Biochemist: Our target is pyridoxamine 5'-phosphate oxidase from Nitrososphaerota, possibly just one domain of it, and the binder is an antibody Fv.

Target sequence: MHKVRFLKKQKILHLATIDSKGMPHLVPVWYKYIGKKFYIGTNTKTSKAKNIAKNNKICFCVDAGVWSPIDGMMGTGRAKLIRDNYKVKKIAGQILLRYFKTLKGKSAKQLLDQTNCVIEITPLKVTSWHY

Starting design: VH: EVQLVQSGAEVKKPGSSVKVSCKASGYTFRIFYISWVRQAPGQGLEWMGVISLLIDSTNYAQKFQGRVTITADESTSTAYMELSSLRSEDTAVYYCARKLIGFDANQTYWGQGTLVTVSS VL: NFMLTQPHSVSESPGKTVTISCTRSSGSISIYYVQWYQQRPGSAPTTVIYENNKRASGVPDRFSGSIDSSSNSASLTISGLKTEDEADYYCQSTDGGVTGWVFGGGTKLTVL

Folding the sequences together gives this model.
Amino acid sequence: MHKVRFLKKQKILHLATIDSKGMPHLVPVWYKYIGKKFYIGTNTKTSKAKNIAKNNKICFCVDAGVWSPIDGMMGTGRAKLIRDNYKVKKIAGQILLRYFKTLKGKSAKQLLDQTNCVIEITPLKVTSWHY
Amino acid sequence: EVQLVQSGAEVKKPGSSVKVSCKASGYTFRIFYISWVRQAPGQGLEWMGVISLLIDSTNYAQKFQGRVTITADESTSTAYMELSSLRSEDTAVYYCARKLIGFDANQTYWGQGTLVTVSS
Amino acid sequence: NFMLTQPHSVSESPGKTVTISCTRSSGSISIYYVQWYQQRPGSAPTTVIYENNKRASGVPDRFSGSIDSSSNSASLTISGLKTEDEADYYCQSTDGGVTGWVFGGGTKLTVL
Repeated sequence: MHKVRFLKKQKILHLATIDSKGMPHLVPVWYKYIGKKFYIGTNTKTSKAKNIAKNNKICFCVDAGVWSPIDGMMGTGRAKLIRDNYKVKKIAGQILLRYFKTLKGKSAKQLLDQTNCVIEITPLKVTSWHY
Repeated sequence: EVQLVQSGAEVKKPGSSVKVSCKASGYTFRIFYISWVRQAPGQGLEWMGVISLLIDSTNYAQKFQGRVTITADESTSTAYMELSSLRSEDTAVYYCARKLIGFDANQTYWGQGTLVTVSS
Repeated sequence: NFMLTQPHSVSESPGKTVTISCTRSSGSISIYYVQWYQQRPGSAPTTVIYENNKRASGVPDRFSGSIDSSSNSASLTISGLKTEDEADYYCQSTDGGVTGWVFGGGTKLTVL
């Protein structure tokens, strides 16, 4: 499996964060894989952002399902919150362009306007599969 | 403004099939998940299944597995739900619902509903 | 497999506050998002709360949603109750993200 090619093709990353009571919170997220890191646009008011602010340990999974070809990647990592407005808008725009053909549409602008934070994930232990 | 427009009411005989359409307005049809939900007279909401063109996935509620087929046509921005081997208890209003999964500010939008009456 | 349990009906006077509960039978309420839908007679459902506590577009700020891990429940709270709030309310969650949607049985709100 070509790891980078797989991560650039897939559309959904499943992100697990740890809440203040030690319980997992699991959300599907849009992402972009750049420079061996994952980037996720979000808002500081969300559970995932609040959880990461207090506990930067995360797990992730990206998979292509259970039918042939059965490809996937999962791992642990550390999350960092980026809040610099310029960096946030630049990175969030790059993420959104994986899902929108242009950022000029009303839906894309609304999502970009609501984004005030970027989660940067540094993978640590990574397991992949290919059948 | 987001709108989901469904096909008109239908009257069907037991044993036949029905195919309900759901046309989405806007240019970003591919990124949305389209769920189908039904509501029998005087009853609550019941999830039937979902399609995503983003990840090429279709999933059905176990109750409807083998009788329901959900498809989508990106070129017309239209999703379809077909229910076969109809029975009188399939009489319900059928809704499509659209949700964006994977990004924040992700509310559900509903179609107007399609009444399907199954009677002899 | 899990269930979401809501009271069958609630009633309250205009101007007062009502809270509608939604209790999850198995698995943690906090793992997956909860949505709340409003349905008036003869109409399609509309979203009032999504992602546990976010108001949908055009929904007044007197509507709020919350999660309580200790009781394994979600709540919809409507303050400053108006007669136009009279409707059926459904909670919804999942145990698989895009699949396995489960609705609560619905709560009929009467404003007297």

Where does the antibody sit?

Structural biologist: Heavy CDR3 lies along target Pro28 and Trp30 and reaches Lys48, while light CDR1 meets the target's strand from His25 to Val27. Numbering runs sequentially along each chain. All structures and effects here come from computed predictions of the interface, not from measurements.

Biochemist: Can I order heavy Phe103 to Trp without worrying about losing binding?

Structural biologist: Yes, binding is predicted to improve, so Trp carries forward. In CDR3, Phe rests against target Trp30, Leu96 and Leu111. Trp keeps those contacts, adds Gly41, Ala92, Ile95 and Thr115, and hydrogen-bonds to Thr115. The larger indole probably fills this mostly hydrophobic pocket better while supplying a donor that Phe lacks.

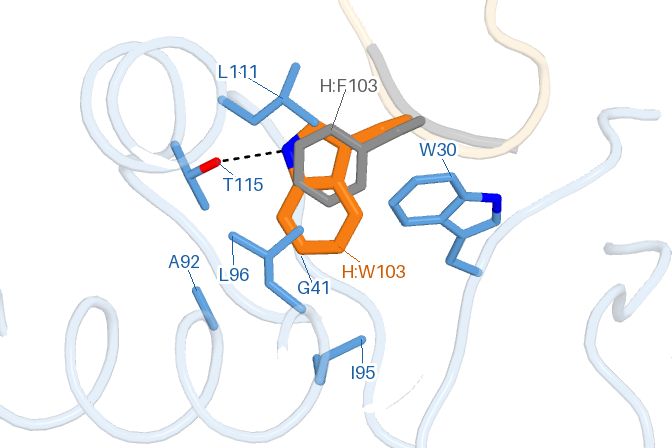
Heavy Phe103 to Trp, old side chain gray and new orange, with target residues including Trp30, Leu111 and Thr115 in blue. In every panel, a dashed line is a polar contact in that particular model; the text goes by what most predictions agree on, which may be fewer bonds.

Biochemist: Judge heavy Ile101 to Leu: does binding drop?

Structural biologist: Yes, predicted binding drops, so Ile stays. Both versions of this CDR3 residue touch target Pro28 and hydrogen-bond through their backbone to Trp30, so the contacts alone don't explain the loss.

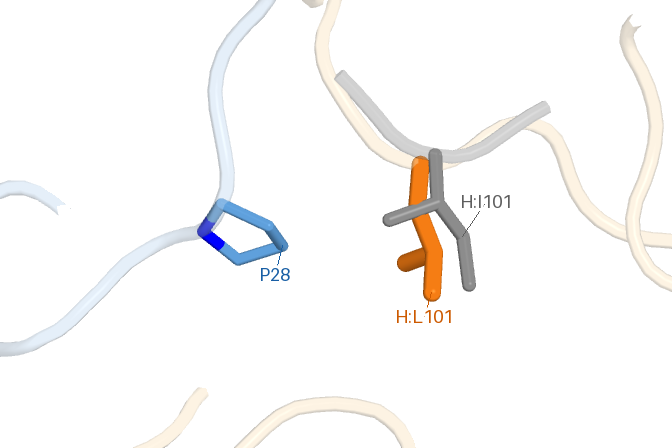
Heavy Ile101 to Leu beside target Pro28.

Biochemist: Sort this candidate as stronger, weaker or unchanged: heavy Ile101 to Leu, heavy Ala105 to Gly and light Lys54 to Gln.

Structural biologist: Unchanged in the prediction, and none is kept. Leu retains the backbone bond to target Trp30 but loses Pro28. Heavy position 105 grazes target Gln114 either way, and light position 54, in CDR2, gives up a faint contact with target Thr46. Nothing in these contacts shows why Leu is tolerated in this company.

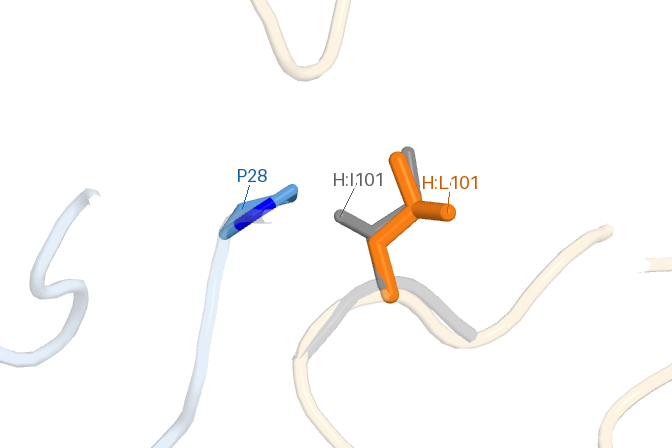
Heavy Ile101 to Leu in the combined candidate, with target Pro28.

Biochemist: Is heavy Ile55 to Val stronger or weaker than the best design so far?

Structural biologist: Neither; modelled binding is equivalent, and Ile remains. Either side chain at this CDR2 position only brushes target Lys11 and Ile12, so trimming a carbon probably costs little.

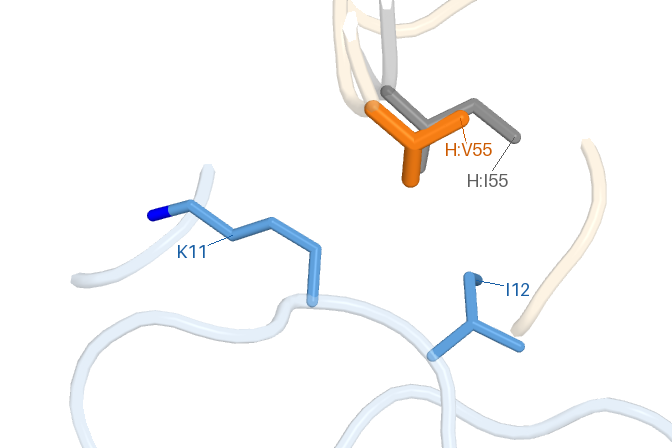
Heavy Ile55 to Val near target Lys11 and Ile12.

Biochemist: What's the verdict on light Ser30 to Gly?

Structural biologist: Neutral, with predicted binding about the same, so Ser stays. This CDR1 residue hydrogen-bonds to target His25 through its backbone, which Gly also does without a side chain.

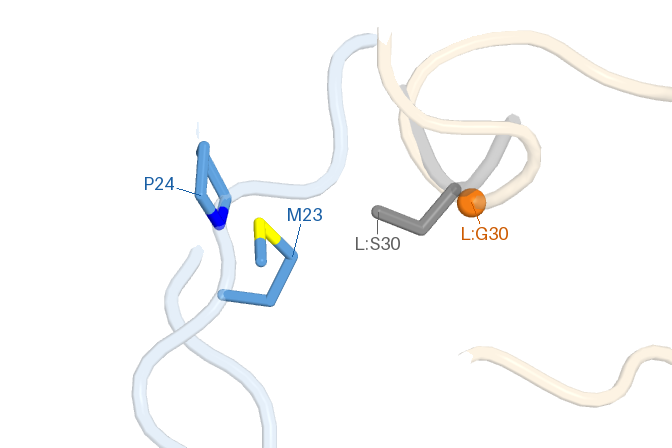
Light Ser30 to Gly near target Met23 and Pro24.

Biochemist: Can I order heavy Tyr27 to Lys, light Ser28 to Tyr and light Ile31 to Met together without losing binding?

Structural biologist: Yes, binding is expected to improve, and all three carry forward. In light CDR1, Tyr28 lies against target Met23, which Ser hardly reaches. Light Met31 keeps Ile's packing and backbone hydrogen bond with target Leu26 and adds Pro24. In heavy CDR1, Lys27 loses Tyr's glancing contact with target Ser107. The extra nonpolar contact may explain the gain, but this candidate cannot separate the replacements.

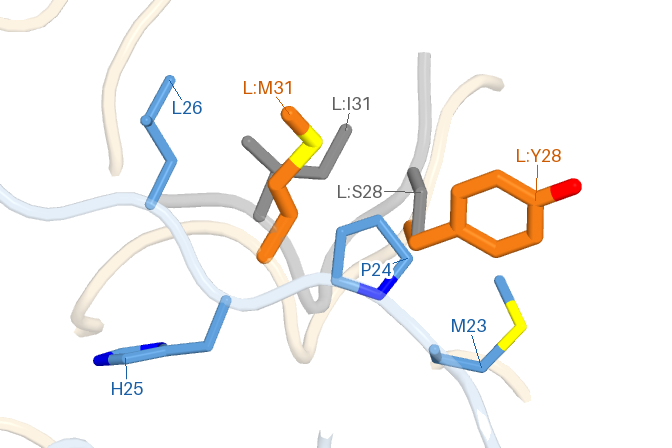
Light Ile31 to Met and Ser28 to Tyr along target Met23 through Leu26.

Biochemist: Judge heavy Ile101 to Val: does binding fall?

Structural biologist: No, computed binding holds steady, and Ile is retained. Val preserves both the contact with target Pro28 and the backbone bond to Trp30. Ile and Val branch at the beta carbon, which favors an extended backbone. That might give them an edge over Leu, though Leu's neutral result in combination suggests any preference depends on context.

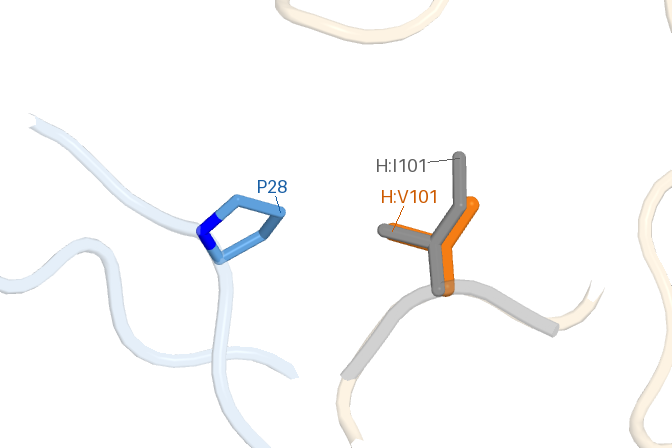
Heavy Ile101 to Val beside target Pro28.

Biochemist: Which bin takes heavy Ala105 to Phe: stronger, weaker or no change?

Structural biologist: Stronger, by prediction, so Phe joins the best design so far. Ala, in CDR3, scarcely reaches target Gln114, whereas Phe settles against Asn43, Thr46 and Gln114. These residues are polar, but their carbon atoms and flat amide groups can support a ring, so the gain plausibly comes from covering more surface.

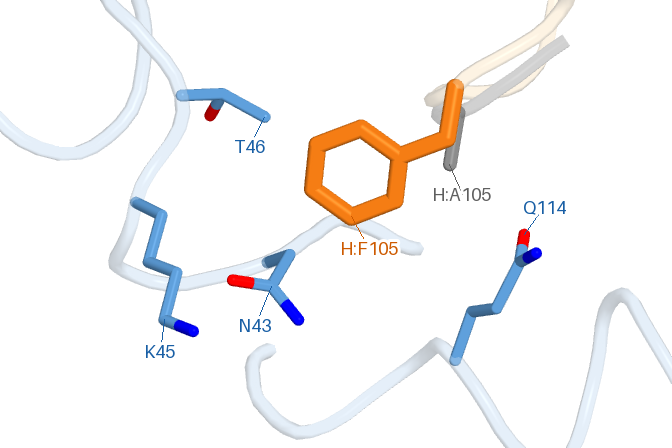
Heavy Ala105 to Phe among target Asn43, Lys45, Thr46 and Gln114.

Biochemist: Does returning light Tyr28 to Ser make a stronger binder or a weaker one?

Structural biologist: Neither; predicted binding is equivalent, and Tyr stays. Ser gives up most of the contact with target Met23, apparently at little cost. That suggests the earlier joint gain owes more to light Met31 or heavy Lys27.

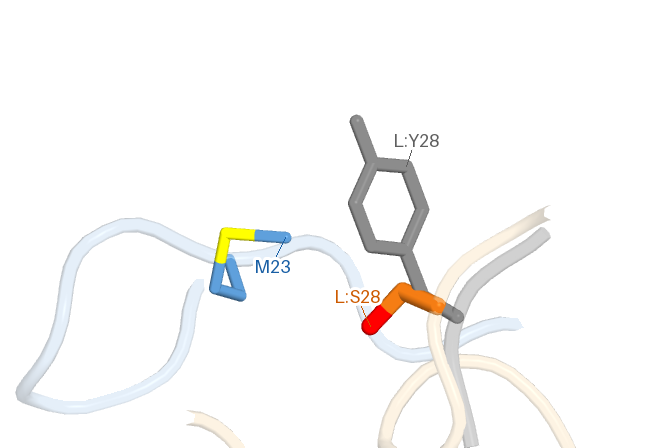
Light Tyr28 to Ser beside target Met23.

Biochemist: What's the verdict on heavy Thr28 to Ile, heavy Phe105 to His and light Met31 to Val?

Structural biologist: Unfavorable, with weaker predicted binding, so none carries forward. Heavy position 28, in CDR1, contacts target Phe100 either way. Heavy His105 keeps target Gln114 but loses Asn43 and Thr46. Light Val31 keeps target Pro24 and the backbone bond to Leu26, but no longer nestles against Leu26. Either loss of packing could matter, and the blame can't be assigned to one replacement.

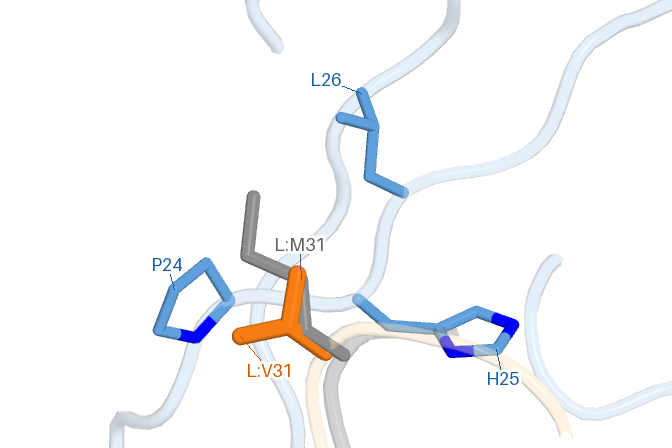
Light Met31 to Val with target Pro24, His25 and Leu26.

Biochemist: Can I order heavy Ile31 to Tyr and count on keeping binding?

Structural biologist: No, predicted binding drops sharply, so Ile stays. In CDR1, Ile sits against target Trp30, Tyr99 and Phe100. Tyr keeps these neighbors and even adds a hydrogen bond to Tyr99's backbone, so the contacts don't account for the drop. Perhaps the bulkier ring fits this aromatic cluster less comfortably.

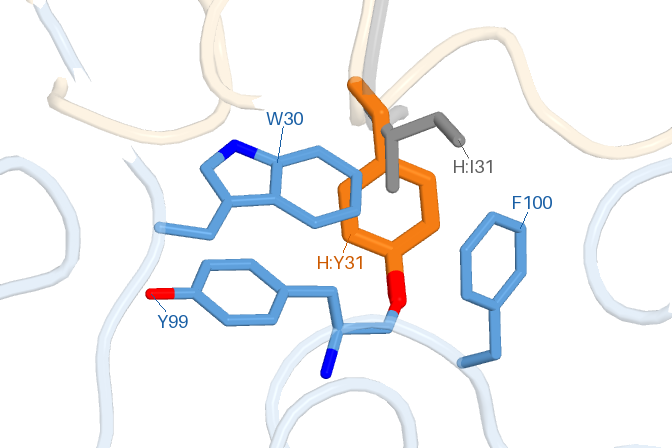
Heavy Ile31 to Tyr with target Trp30, Tyr99 and Phe100.

Biochemist: Judge heavy Leu54 to Tyr: does binding drop?

Structural biologist: Yes, modelled binding drops steeply, and Leu remains. This CDR2 Leu leans on target Lys11 and Tyr99. With Tyr, the antibody cannot be placed reliably, so its new contacts are unknown. The longer, rigid side chain may simply lack room.

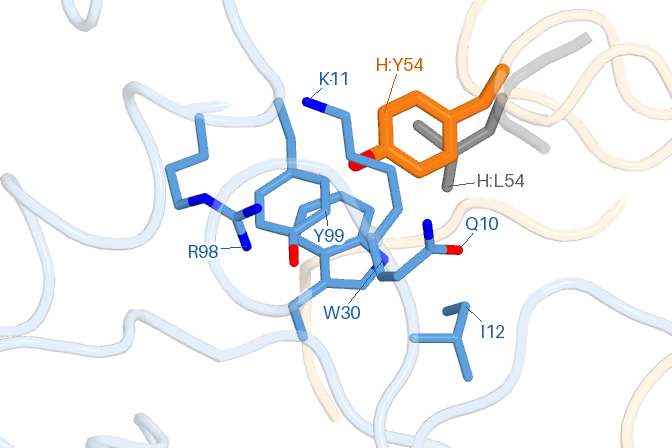
Heavy Leu54 to Tyr, laid onto the earlier design's pose, near target Lys11, Ile12, Trp30 and Tyr99.

Biochemist: Sort light Met31 to His: stronger, weaker or no change?

Structural biologist: Weaker in the prediction, so Met is kept. His retains contact with target Pro24 and the backbone bond to Leu26, and gains a hydrogen bond to Pro24's backbone. However, it loses the packing against Leu26, as Val does. A flexible, nonpolar side chain seems to suit this patch better than a polar ring.

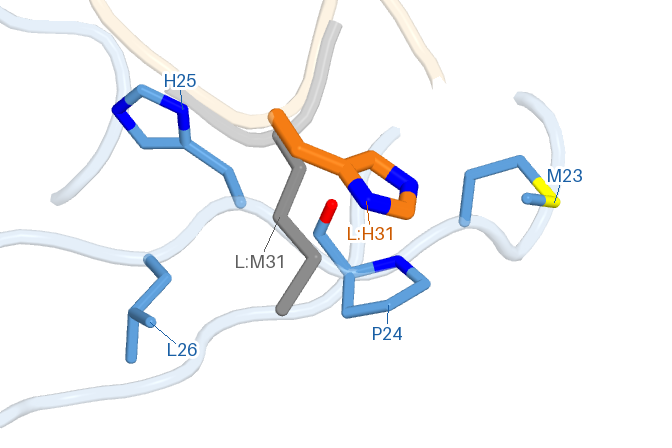
Light Met31 to His along target Met23 through Leu26.

Biochemist: Which better describes heavy Ile55 to Thr, heavy Gly102 to Tyr and light Tyr28 to Met together: stronger or weaker?

Structural biologist: Far weaker, as predicted, and none is adopted. Beforehand, heavy Ile55 skims target Lys11 and Ile12, light Tyr28 covers target Met23, and heavy Gly102, in CDR3, pairs backbone to backbone with target Trp30. Afterwards, the complex is too uncertain to read contacts from. Since the other two positions tolerate earlier replacements, I suspect Tyr102 crowds that backbone pairing, but no candidate isolates it.

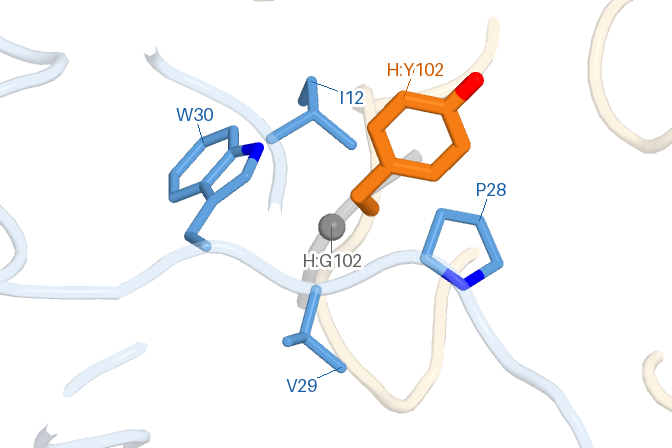
Heavy Gly102 to Tyr with target Ile12, Pro28, Val29 and Trp30.

Biochemist: Which design is best overall?

Structural biologist: The one combining heavy Tyr27 to Lys, Phe103 to Trp and Ala105 to Phe with light Ser28 to Tyr and Ile31 to Met. It is predicted to bind far better than the start, with a confidently modelled interface.

Final design: VH: EVQLVQSGAEVKKPGSSVKVSCKASGKTFRIFYISWVRQAPGQGLEWMGVISLLIDSTNYAQKFQGRVTITADESTSTAYMELSSLRSEDTAVYYCARKLIGWDFNQTYWGQGTLVTVSS VL: NFMLTQPHSVSESPGKTVTISCTRSSGYISMYYVQWYQQRPGSAPTTVIYENNKRASGVPDRFSGSIDSSSNSASLTISGLKTEDEADYYCQSTDGGVTGWVFGGGTKLTVL

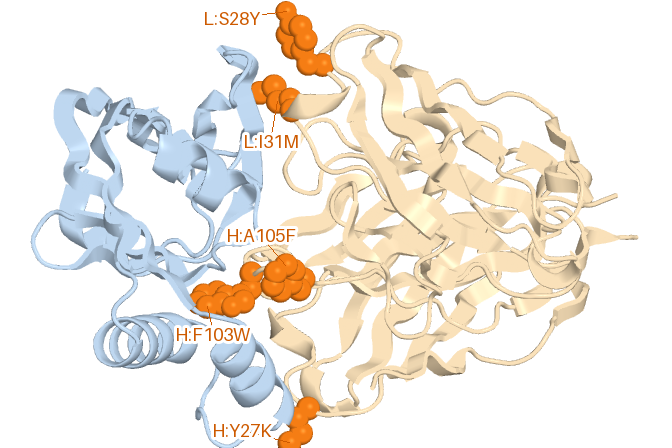
The final complex, target pale blue and binder pale orange, with side chains that differ from the start as orange spheres.

Biochemist: So what does this target want from a binder?

Structural biologist: The predictions favor an interface centered on heavy CDR3: Trp103 in the hydrophobic pocket, Phe105 over target Asn43, Thr46 and Gln114, and Ile or Val at heavy 101 followed by Gly102, both bonding through their backbones to target Trp30. Heavy Asp104 forms a salt bridge with target Lys48 and a hydrogen bond to Thr42, though no candidate tests it.

Around that core, they favor aliphatic side chains at heavy Ile31 and Leu54, and a flexible, nonpolar light Met31 spanning target Pro24 and Leu26. Heavy 55 and light 28 and 30 appear more forgiving. They argue against Tyr at heavy 31 or 54, probably against bulk at heavy 102, and against trading nonpolar packing for an extra hydrogen bond at light 31.